The binder covers a surface of the Micromonospora anti-sigma factor antagonist that runs from strands bearing both acidic and basic side chains, across an aspartate-containing loop, to an arginine-bearing helix and a histidine in a neighboring loop. The binder is an antibody Fv. All structures described here are models, and every effect on binding is a computed estimate that no experiment has tested.

Target sequence: MTQGEDDRFHVRLRVADDVAELRAVGEIDIATVGAFRAALWAAPARPVLRLDLSGVQVLSAAGVRALVAAHLRVRARGGELVVVDPDPVVARVLRATGLHRIIAVRHGDAPVEVTYRPLAACA

Starting Fv: VH: QVQLVQSGAEVKKPGASVKVSCKAFGYTFTDKAIHWVRQAPGQGLEWVGWINPESGDTNYAQKFQGRVTMTRDTSISTAYMELSRLRSDDTAVYYCARGISRTATLTIWGQGTMVTVSS VL: DIQMTQSPSSVSASVGDRVTIACRASESVSAYLNWYQQRPGKAPQLLIYAIDFLQSGVPSRFSGSGSGTDFTLTINSLQPEDFATYYCQQGYKLPVTFGGGTKLEIK

Modelled complex:
């Protein structure tokens, strides 16, 4: 209970047959990037890893490095990392770093009929 | 299909209240903000306010403060806007729109609800 | 409140023309500048977000530019379906504010 008071950053991971969805909320900086990386690492291999950044207002250099690593890992496992609904400031960071050329960025994307369930534990 | 579907047109007399609904389909309702924007006939877009569907927190434009109430029912993925003490200059199309979190990038719009206030 | 000033208020142009619409904010809005297209009788639709990111499905003849307080929407080869009203909008500070709109009429 008390460990959930870090309102600066929180992440939710859900999975379906053809997609894993990670939703990040808050700030991704040196203090929070560890939780972000752990969630990216815990995502099971799926054809698509959807990364919803609509709740993220800050993406530091450490966060950018975590995204690069996740992109490479997902590709190595045969999937695609897709950034969904980034905040305008985050979208500009992705452009300034050139990541928008290698990581798909989509907005208002309609999901295929999927039933997500939470990834209850990393087994 | 991601979409927002609004309730039907309303005709009201001055001094009455109206409650417009906005039902969300095709995404997790509590993940994204719902904004309300109105447009009087022949006029531009005017922001009314927004609600965080997860927390229920709201923020209203100053001119509507005290007359507007935004609520939601997460069990049916529906947002509501109630406007009270209606005046003829409240005649407008009222839109709900899905925004990303703290910013008002309004990605999906409802079809609009015409509210006509006439004596 | 951040005032958004759009110009011109209307423009009449021919198919194939290049059209430019200006939007000025009364103070910096950072990257929080969006453009919407509203066809007659329809809800607005997101066209461009974060100054110059095209929404999915938007034709490449549309582009956005600018920074800080001065922004521009450009249509490089006007098509008949581009007859609409265009709005800029800032989401940097509450209240959210829109430009007054630019009605584009096709000759």
């Amino acid at each position: 209970m008390t460990q959930g008071e870090d309102d600066r950053f929180h992440v939710r991971l859900r999975v379906a047959d053809d997609v894993a969805e990670l939703r990040a909320v808050g700030e991704i900086d040196i203090a929070t990037v560890g939780a972000f990386r752990a969630a990216l690492w815990a995502a099971p291999a799926r054809p698509v890893l959807r990364l919803d950044l609509s709740g993220v207002q800050v993406l530091s250099a450490a966060g950018v490095r975590a995204l690069v690593a996740a992109h490479l890992r997902v590709r190595a496992r045969g999937g695609e990392l897709v950034v969904v609904d980034p905040d305008p400031v985050v979208a500009r960071v992705l452009r300034a770093t050139g990541l928008h050329r290698i990581i798909a960025v989509r907005h208002g994307d309609a999901p295929v009929e999927v039933t997500y369930r939470p990834l209850a534990a990393c087994a | 299909q991601v979409q927002l579907v609004q309730s039907g047109a309303e005709v009201k007399k001055p001094g009455a209240s109206v409650k417009v609904s906005c039902k969300a389909f095709g995404y997790t309702f509590t993940d994204k903000a719902i904004h309300w924007v109105r447009q009087a006939p022949g006029q531009g877009l005017e922001w009314v306010g927004w609600i965080n569907p997860e927390s229920g927190d709201t923020n209203y434009a100053q001119k509507f403060q005290g007359r507007v109430t935004m609520t939601r029912d997460t069990s049916i993925s529906t947002a509501y806007m109630e406007l009270s003490r209606l005046r003829s200059d409240d005649t407008a199309v009222y839109y709900c729109a899905r925004g990303i979190s703290r910013t008002a990038t309004l990605t999906i719009w409802g079809q609009g609800t015409m509210v006509t206030v006439s004596s | 409140d951040i005032q958004m000033t759009q110009s011109p208020s209307s423009v009449s142009a021919s198919v194939g023309d290049r059209v430019t619409i200006a939007c000025r904010a009364s103070e910096s809005v950072s990257a929080y500048l969006n453009w919407y297209q509203q066809r007659p009788g329809k809800a607005p639709q997101l066209l461009i977000y974060a100054i110059d990111f095209l929404q999915s499905g938007v034709p490449s003849r549309f582009s956005g530019s600018g920074s800080g307080t001065d922004f521009t929407l450009t249509i490089n080869s006007l098509q008949p379906e581009d007859f609409a009203t265009y709005y800029c909008q800032q989401g940097y500070k509450l209240p959210v504010t829109f430009g007054g709109g630019t009605k584009l009429e096709i000759k």

Numbering is sequential along each chain and follows no antibody scheme. Binder residues are marked heavy or light, and all others belong to the target. Each mutant is compared with the reference, the best design up to that point.

The first mutant, heavy K32L, replaces a CDR-H1 lysine that forms salt bridges with target D52 and D85, rests against S54 and lies near the like-charged R23. The calculation strongly disfavors it, and the starting design remains the reference. No reliable binding mode emerges. Leucine cannot pair with either aspartate, and that loss probably outweighs any relief from repulsion by R23.

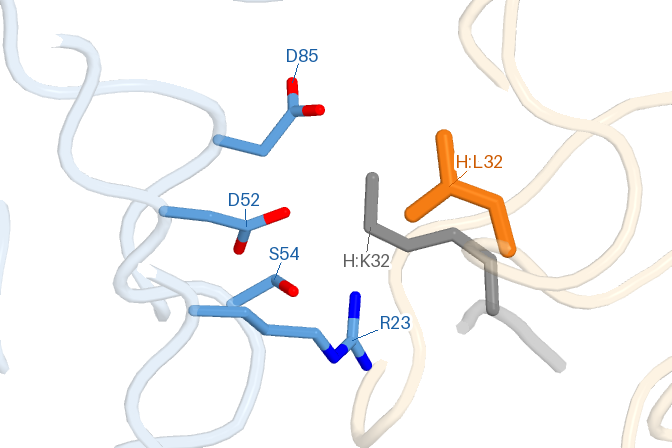
Heavy K32L, with the old side chain in gray, the new one in orange, and target R23, D52, S54 and D85 in blue. In every panel, a dashed line is a polar contact in that particular model; the text goes by what most predictions agree on, which may be fewer bonds.

Heavy T107N alters a CDR-H3 threonine that lies against target H107. Predicted binding is essentially unchanged, so the substitution is not kept. The asparagine hydrogen-bonds to D85 and H107 and touches G108, while heavy I100 also reaches H107. The new bonds may only repay the cost of removing water from these polar groups.

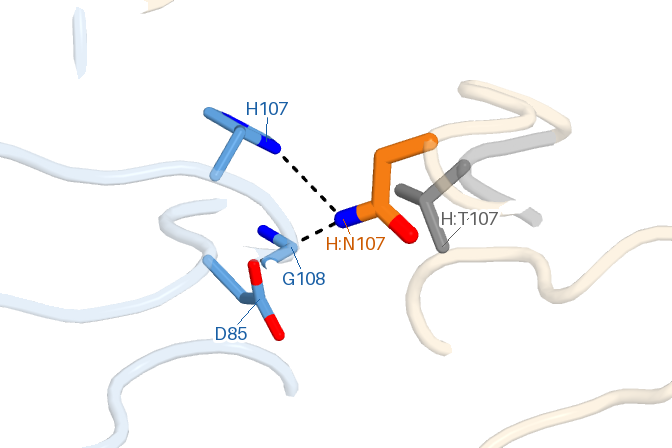
Heavy T107N beside target D85, H107 and G108.

Light Y49F removes the hydroxyl from a framework tyrosine that also packs against H107. This is expected to help, and the mutant becomes the reference. Phenylalanine retains the histidine contact, light D52 gains packing against R95, and heavy T103 loses its contact with P88. The ring seems sufficient here, although the contacts do not clearly explain the gain.

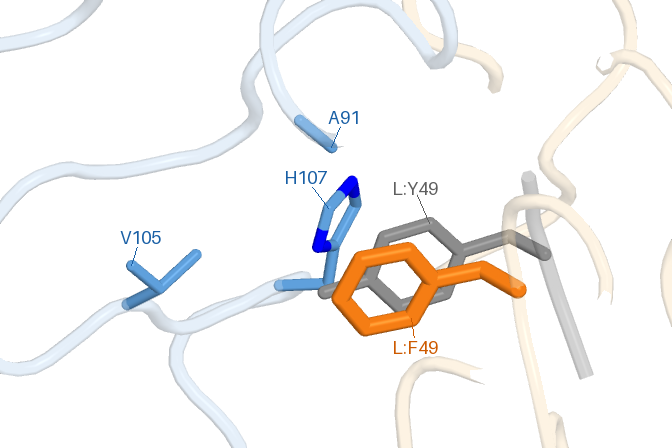
Light Y49F with target A91, V105 and H107.

Heavy T107K + light F49E places charges at two positions that contact H107, with the threonine also touching G108. The pair is expected to hurt severely and is discarded. The model cannot place the Fv with confidence. Burying charges around the histidine while removing an aromatic ring is plausibly costly, but the two effects cannot be separated.

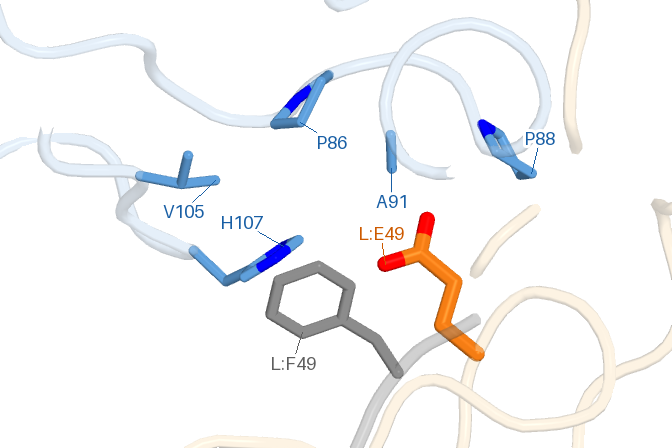
Light F49E with target P86, P88, A91, V105 and H107.

The next mutant is heavy T28K + heavy T107S + light F49M + light I51R. In the reference, heavy T28 hydrogen-bonds to R14, heavy T107 and light F49 meet H107, and light I51 in CDR-L2 only grazes R92. The combination is heavily disfavored and is not retained. The Fv docks differently, with light M49 against H10 and light R51 pairing with target D52 near R23. Neither new heavy residue holds a steady contact. A lysine facing R14 could destabilize the original arrangement, though no single cause is isolated.

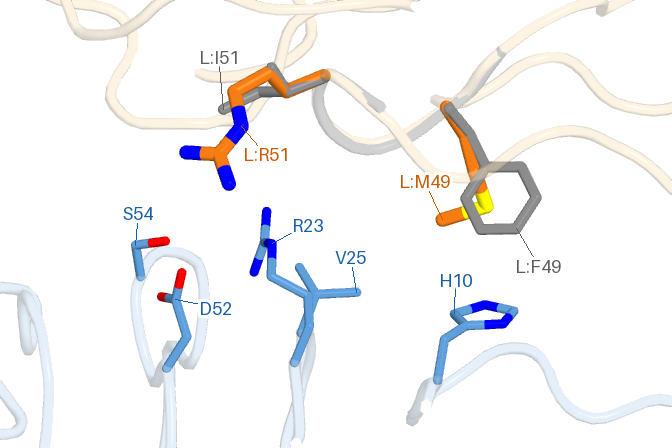
Light F49M + light I51R, with the old binder overlaid on the new pose, near target H10, R23, V25, D52 and S54.

Heavy I100T puts a smaller, polar side chain where a CDR-H3 isoleucine packs against S54 and D85. The calculation is indifferent to it, and the reference stands. Threonine keeps the S54 contact but gives up D85, suggesting that this particular packing contributes little.

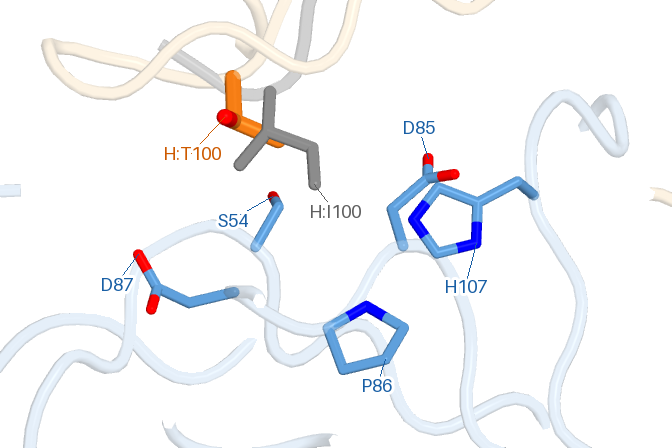
Heavy I100T with target S54, D85, P86, D87 and H107.

Light F53V shortens a CDR-L2 residue whose ring lies against R95 and H100. It is expected to hurt greatly, so phenylalanine stays. Valine scarcely reaches R95. Light A50 gains packing on R92, but light A31 loses its packing with P88 and light Y32 with D87. A short, branched side chain probably cannot fill the space along the helix.

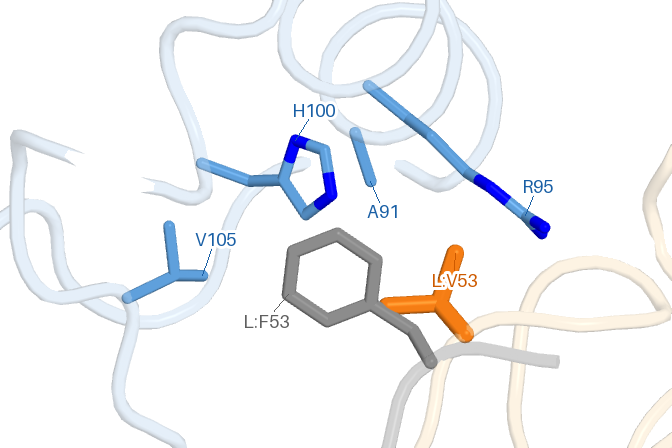
Light F53V facing target A91, R95, H100 and V105.

Heavy T28S + heavy T103Q + light F49S + light F53L changes the R14 hydrogen-bond partner, a CDR-H3 threonine that brushes D87, the ring on H107 and the ring on R95 and H100. The calculation disfavors this set, and it is dropped. Heavy S28 keeps the R14 bond, heavy Q103 meets P88, light S49 hydrogen-bonds to H107, and light L53 contacts A91, R95 and H107, while light A31 loses P88. Every new residue finds a partner, so the contacts alone do not explain the decline, though losing both rings may loosen the fit.

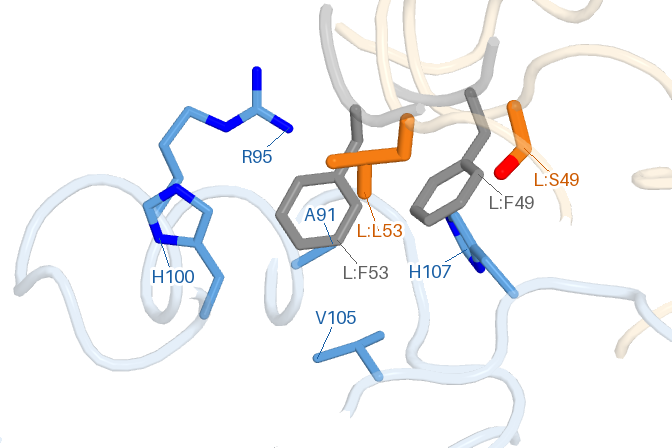
Light F53L + light F49S with target A91, R95, H100, V105 and H107.

Heavy G26L+K32R changes two CDR-H1 residues, a glycine with no stable contact and the lysine that bridges target D52 and D85. This mutant is favored by the calculation and becomes the reference. Arginine preserves both salt bridges and adds a hydrogen bond to S54, despite remaining near R23. The leucine only skims target residues A110 to E113. Arginine's broad guanidinium group, able to serve several partners at once, is the likelier source of the gain, but neither substitution is examined alone.

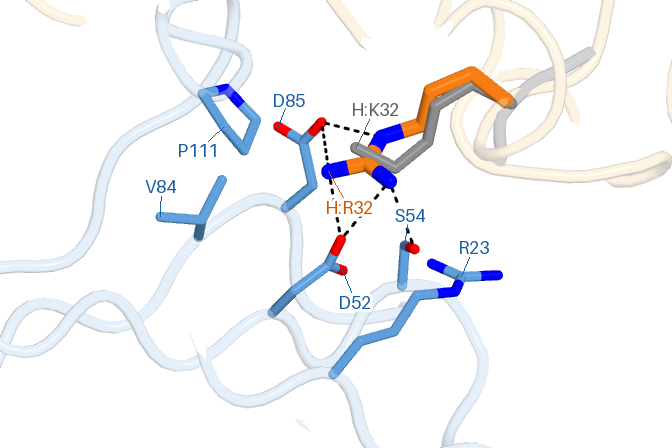
Heavy K32R among target R23, D52, S54, V84, D85 and P111.

Heavy I100T+R102K+T103N + light Q55E alters CDR-H3 and CDR-L2. Beforehand, the isoleucine rests on S54 and D85, the arginine has no steady partner, the threonine brushes D87, and the glutamine packs against H107 and bonds to its backbone. Together the substitutions are expected to help, and all four enter the reference. Heavy N103 hydrogen-bonds to D87 and touches P88, heavy K102 meets Q57, and light E55 hydrogen-bonds to H107, whereas heavy T100 hardly reaches S54. Nearby, heavy V2 gains G108 and light F53 trades R95 for V105. Better polar pairing at D87 and H107 may account for the result, though individual contributions are unresolved.

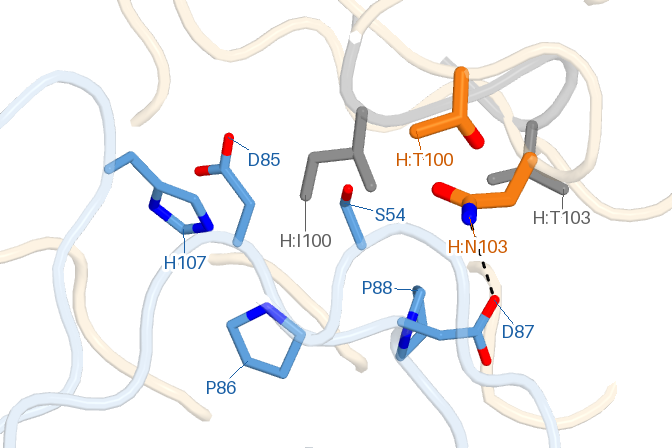
Heavy I100T+T103N with target S54, D85, P86, D87, P88 and H107.

Heavy D31N + light S30D neutralizes a CDR-H1 aspartate that pairs with R12 and R23, close to target E21 and D52, and puts a charge in place of a CDR-L1 serine that grazes V89. The pair is disfavored, leaving the reference unchanged. Heavy N31 keeps its backbone hydrogen bond and packing with R23 but loses both salt bridges, and light D30 finds no lasting partner. The attraction to the arginines seems to matter more than repulsion from the nearby acids.

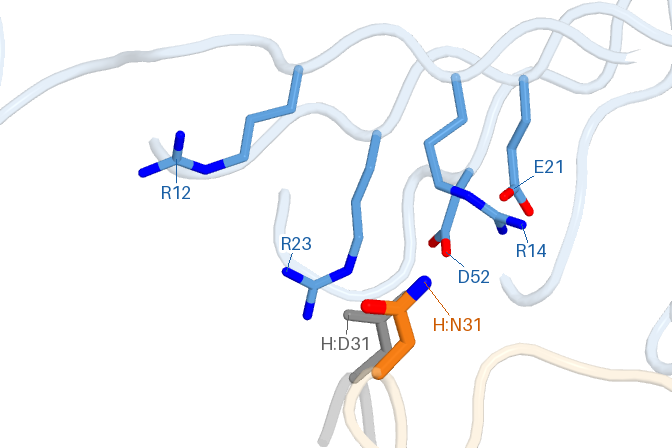
Heavy D31N opposite target R12, R14, E21, R23 and D52.

Heavy K102R + light Y32N restores arginine at the position touching Q57 and replaces a CDR-L1 tyrosine that hydrogen-bonds to D87 and covers D87, P88 and V89. This is expected to hurt, and neither substitution is kept. Arginine still contacts Q57, whereas light N32 retains only P88, which points to the missing tyrosine as the probable cause.

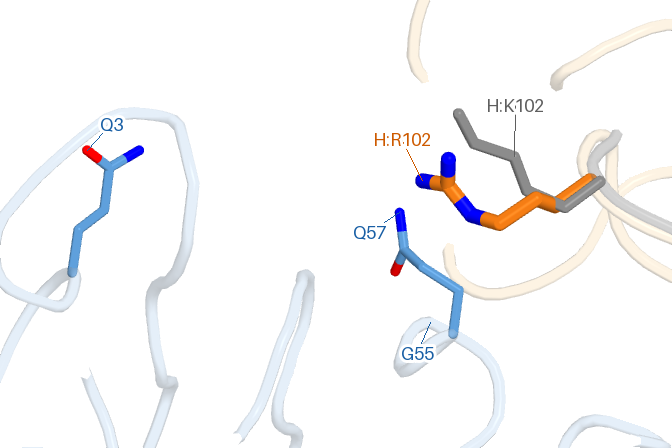
Heavy K102R with target Q3, G55 and Q57.

Light Y32M changes only that tyrosine, exchanging the ring over D87, P88 and V89 for a flexible, nonpolar chain. The calculation disfavors it by a wide margin, and tyrosine is retained. Methionine touches only P88. Light A31, light A50 and light F53 also lose their packing with P88, R92 and V105, respectively, although light F53 regains R95. The tyrosine probably both bonds to the target and helps seat the neighboring light-chain loops.

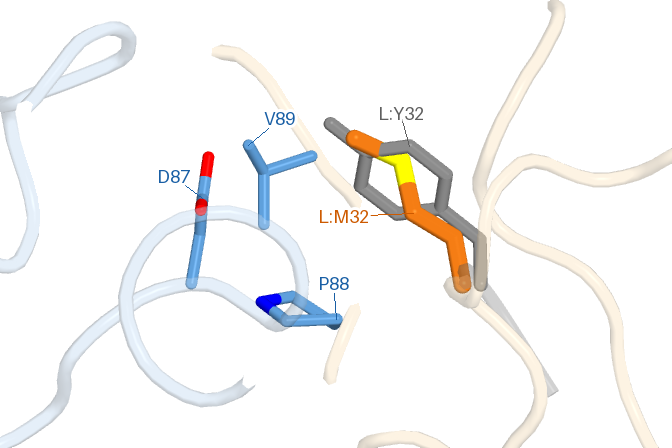
Light Y32M against target D87, P88 and V89.

Heavy R32H + light A31Y replaces the arginine that engages target D52, S54 and D85, and enlarges a CDR-L1 alanine lying on P88 and R92. The mutant is expected to hurt binding and is set aside. Histidine merely packs against D85, without the salt bridges or the S54 bond. Light Y31 keeps the alanine's partners, light F49 gains P86, and light A50 loses R92. A shorter, mostly neutral side chain at the acidic site is the likely liability, consistent with heavy K32L.

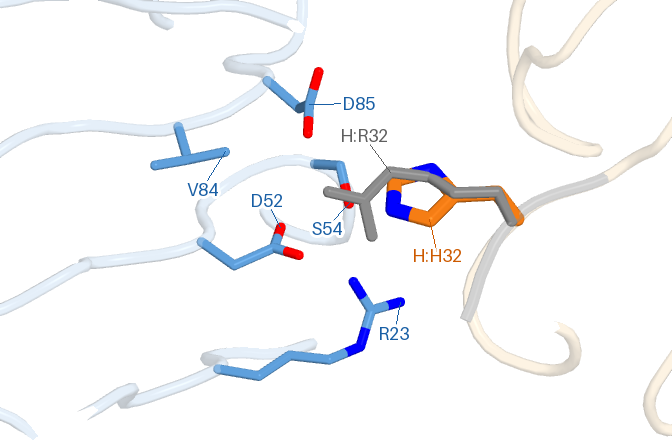
Heavy R32H with target R23, D52, S54, V84 and D85.

The best design overall carries heavy G26L+K32R+I100T+R102K+T103N and light Y49F+Q55E. The calculation strongly favors it over the starting Fv and models its interface with confidence.

Final Fv: VH: QVQLVQSGAEVKKPGASVKVSCKAFLYTFTDRAIHWVRQAPGQGLEWVGWINPESGDTNYAQKFQGRVTMTRDTSISTAYMELSRLRSDDTAVYYCARGTSKNATLTIWGQGTMVTVSS VL: DIQMTQSPSSVSASVGDRVTIACRASESVSAYLNWYQQRPGKAPQLLIFAIDFLESGVPSRFSGSGSGTDFTLTINSLQPEDFATYYCQQGYKLPVTFGGGTKLEIK

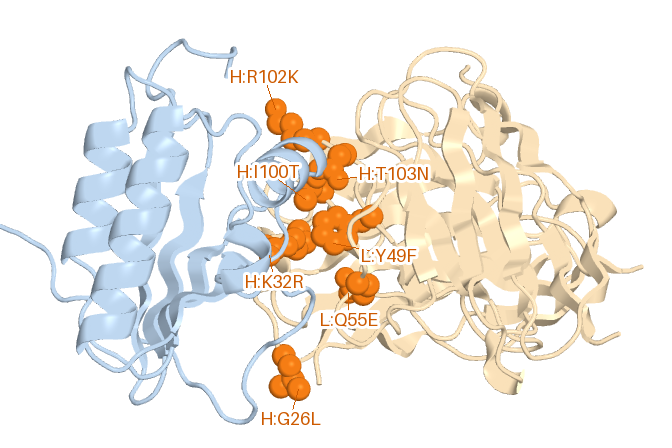
The final complex, with the target in pale blue, the binder in pale orange and the side chains that differ from the start as orange spheres.

Against this target, the predictions favor matched charges over the strands and aromatic packing near the helix. Heavy position 32 calls for a long, positive side chain between target D52 and D85, with arginine in the best design, while heavy position 31 appears to need an acid facing R12 and R23. Salt bridges from heavy R98 to D85 and from light D52 to R92 and R95 complete the modeled charge pattern, although neither position is varied. On the light chain, the preferred residues are tyrosine at 32, over D87 to V89, and phenylalanine at 49 and 53, against H107 and the helix. Heavy N103 and light E55 supply hydrogen bonds to D87 and H107 but are supported only as part of a group, and heavy positions 100 and 107 tolerate modest polar substitutions. The predictions argue against neutralizing the CDR-H1 charges, replacing these light-chain rings with nonaromatic side chains, or introducing heavy K107 and light E49 together beside the target histidine.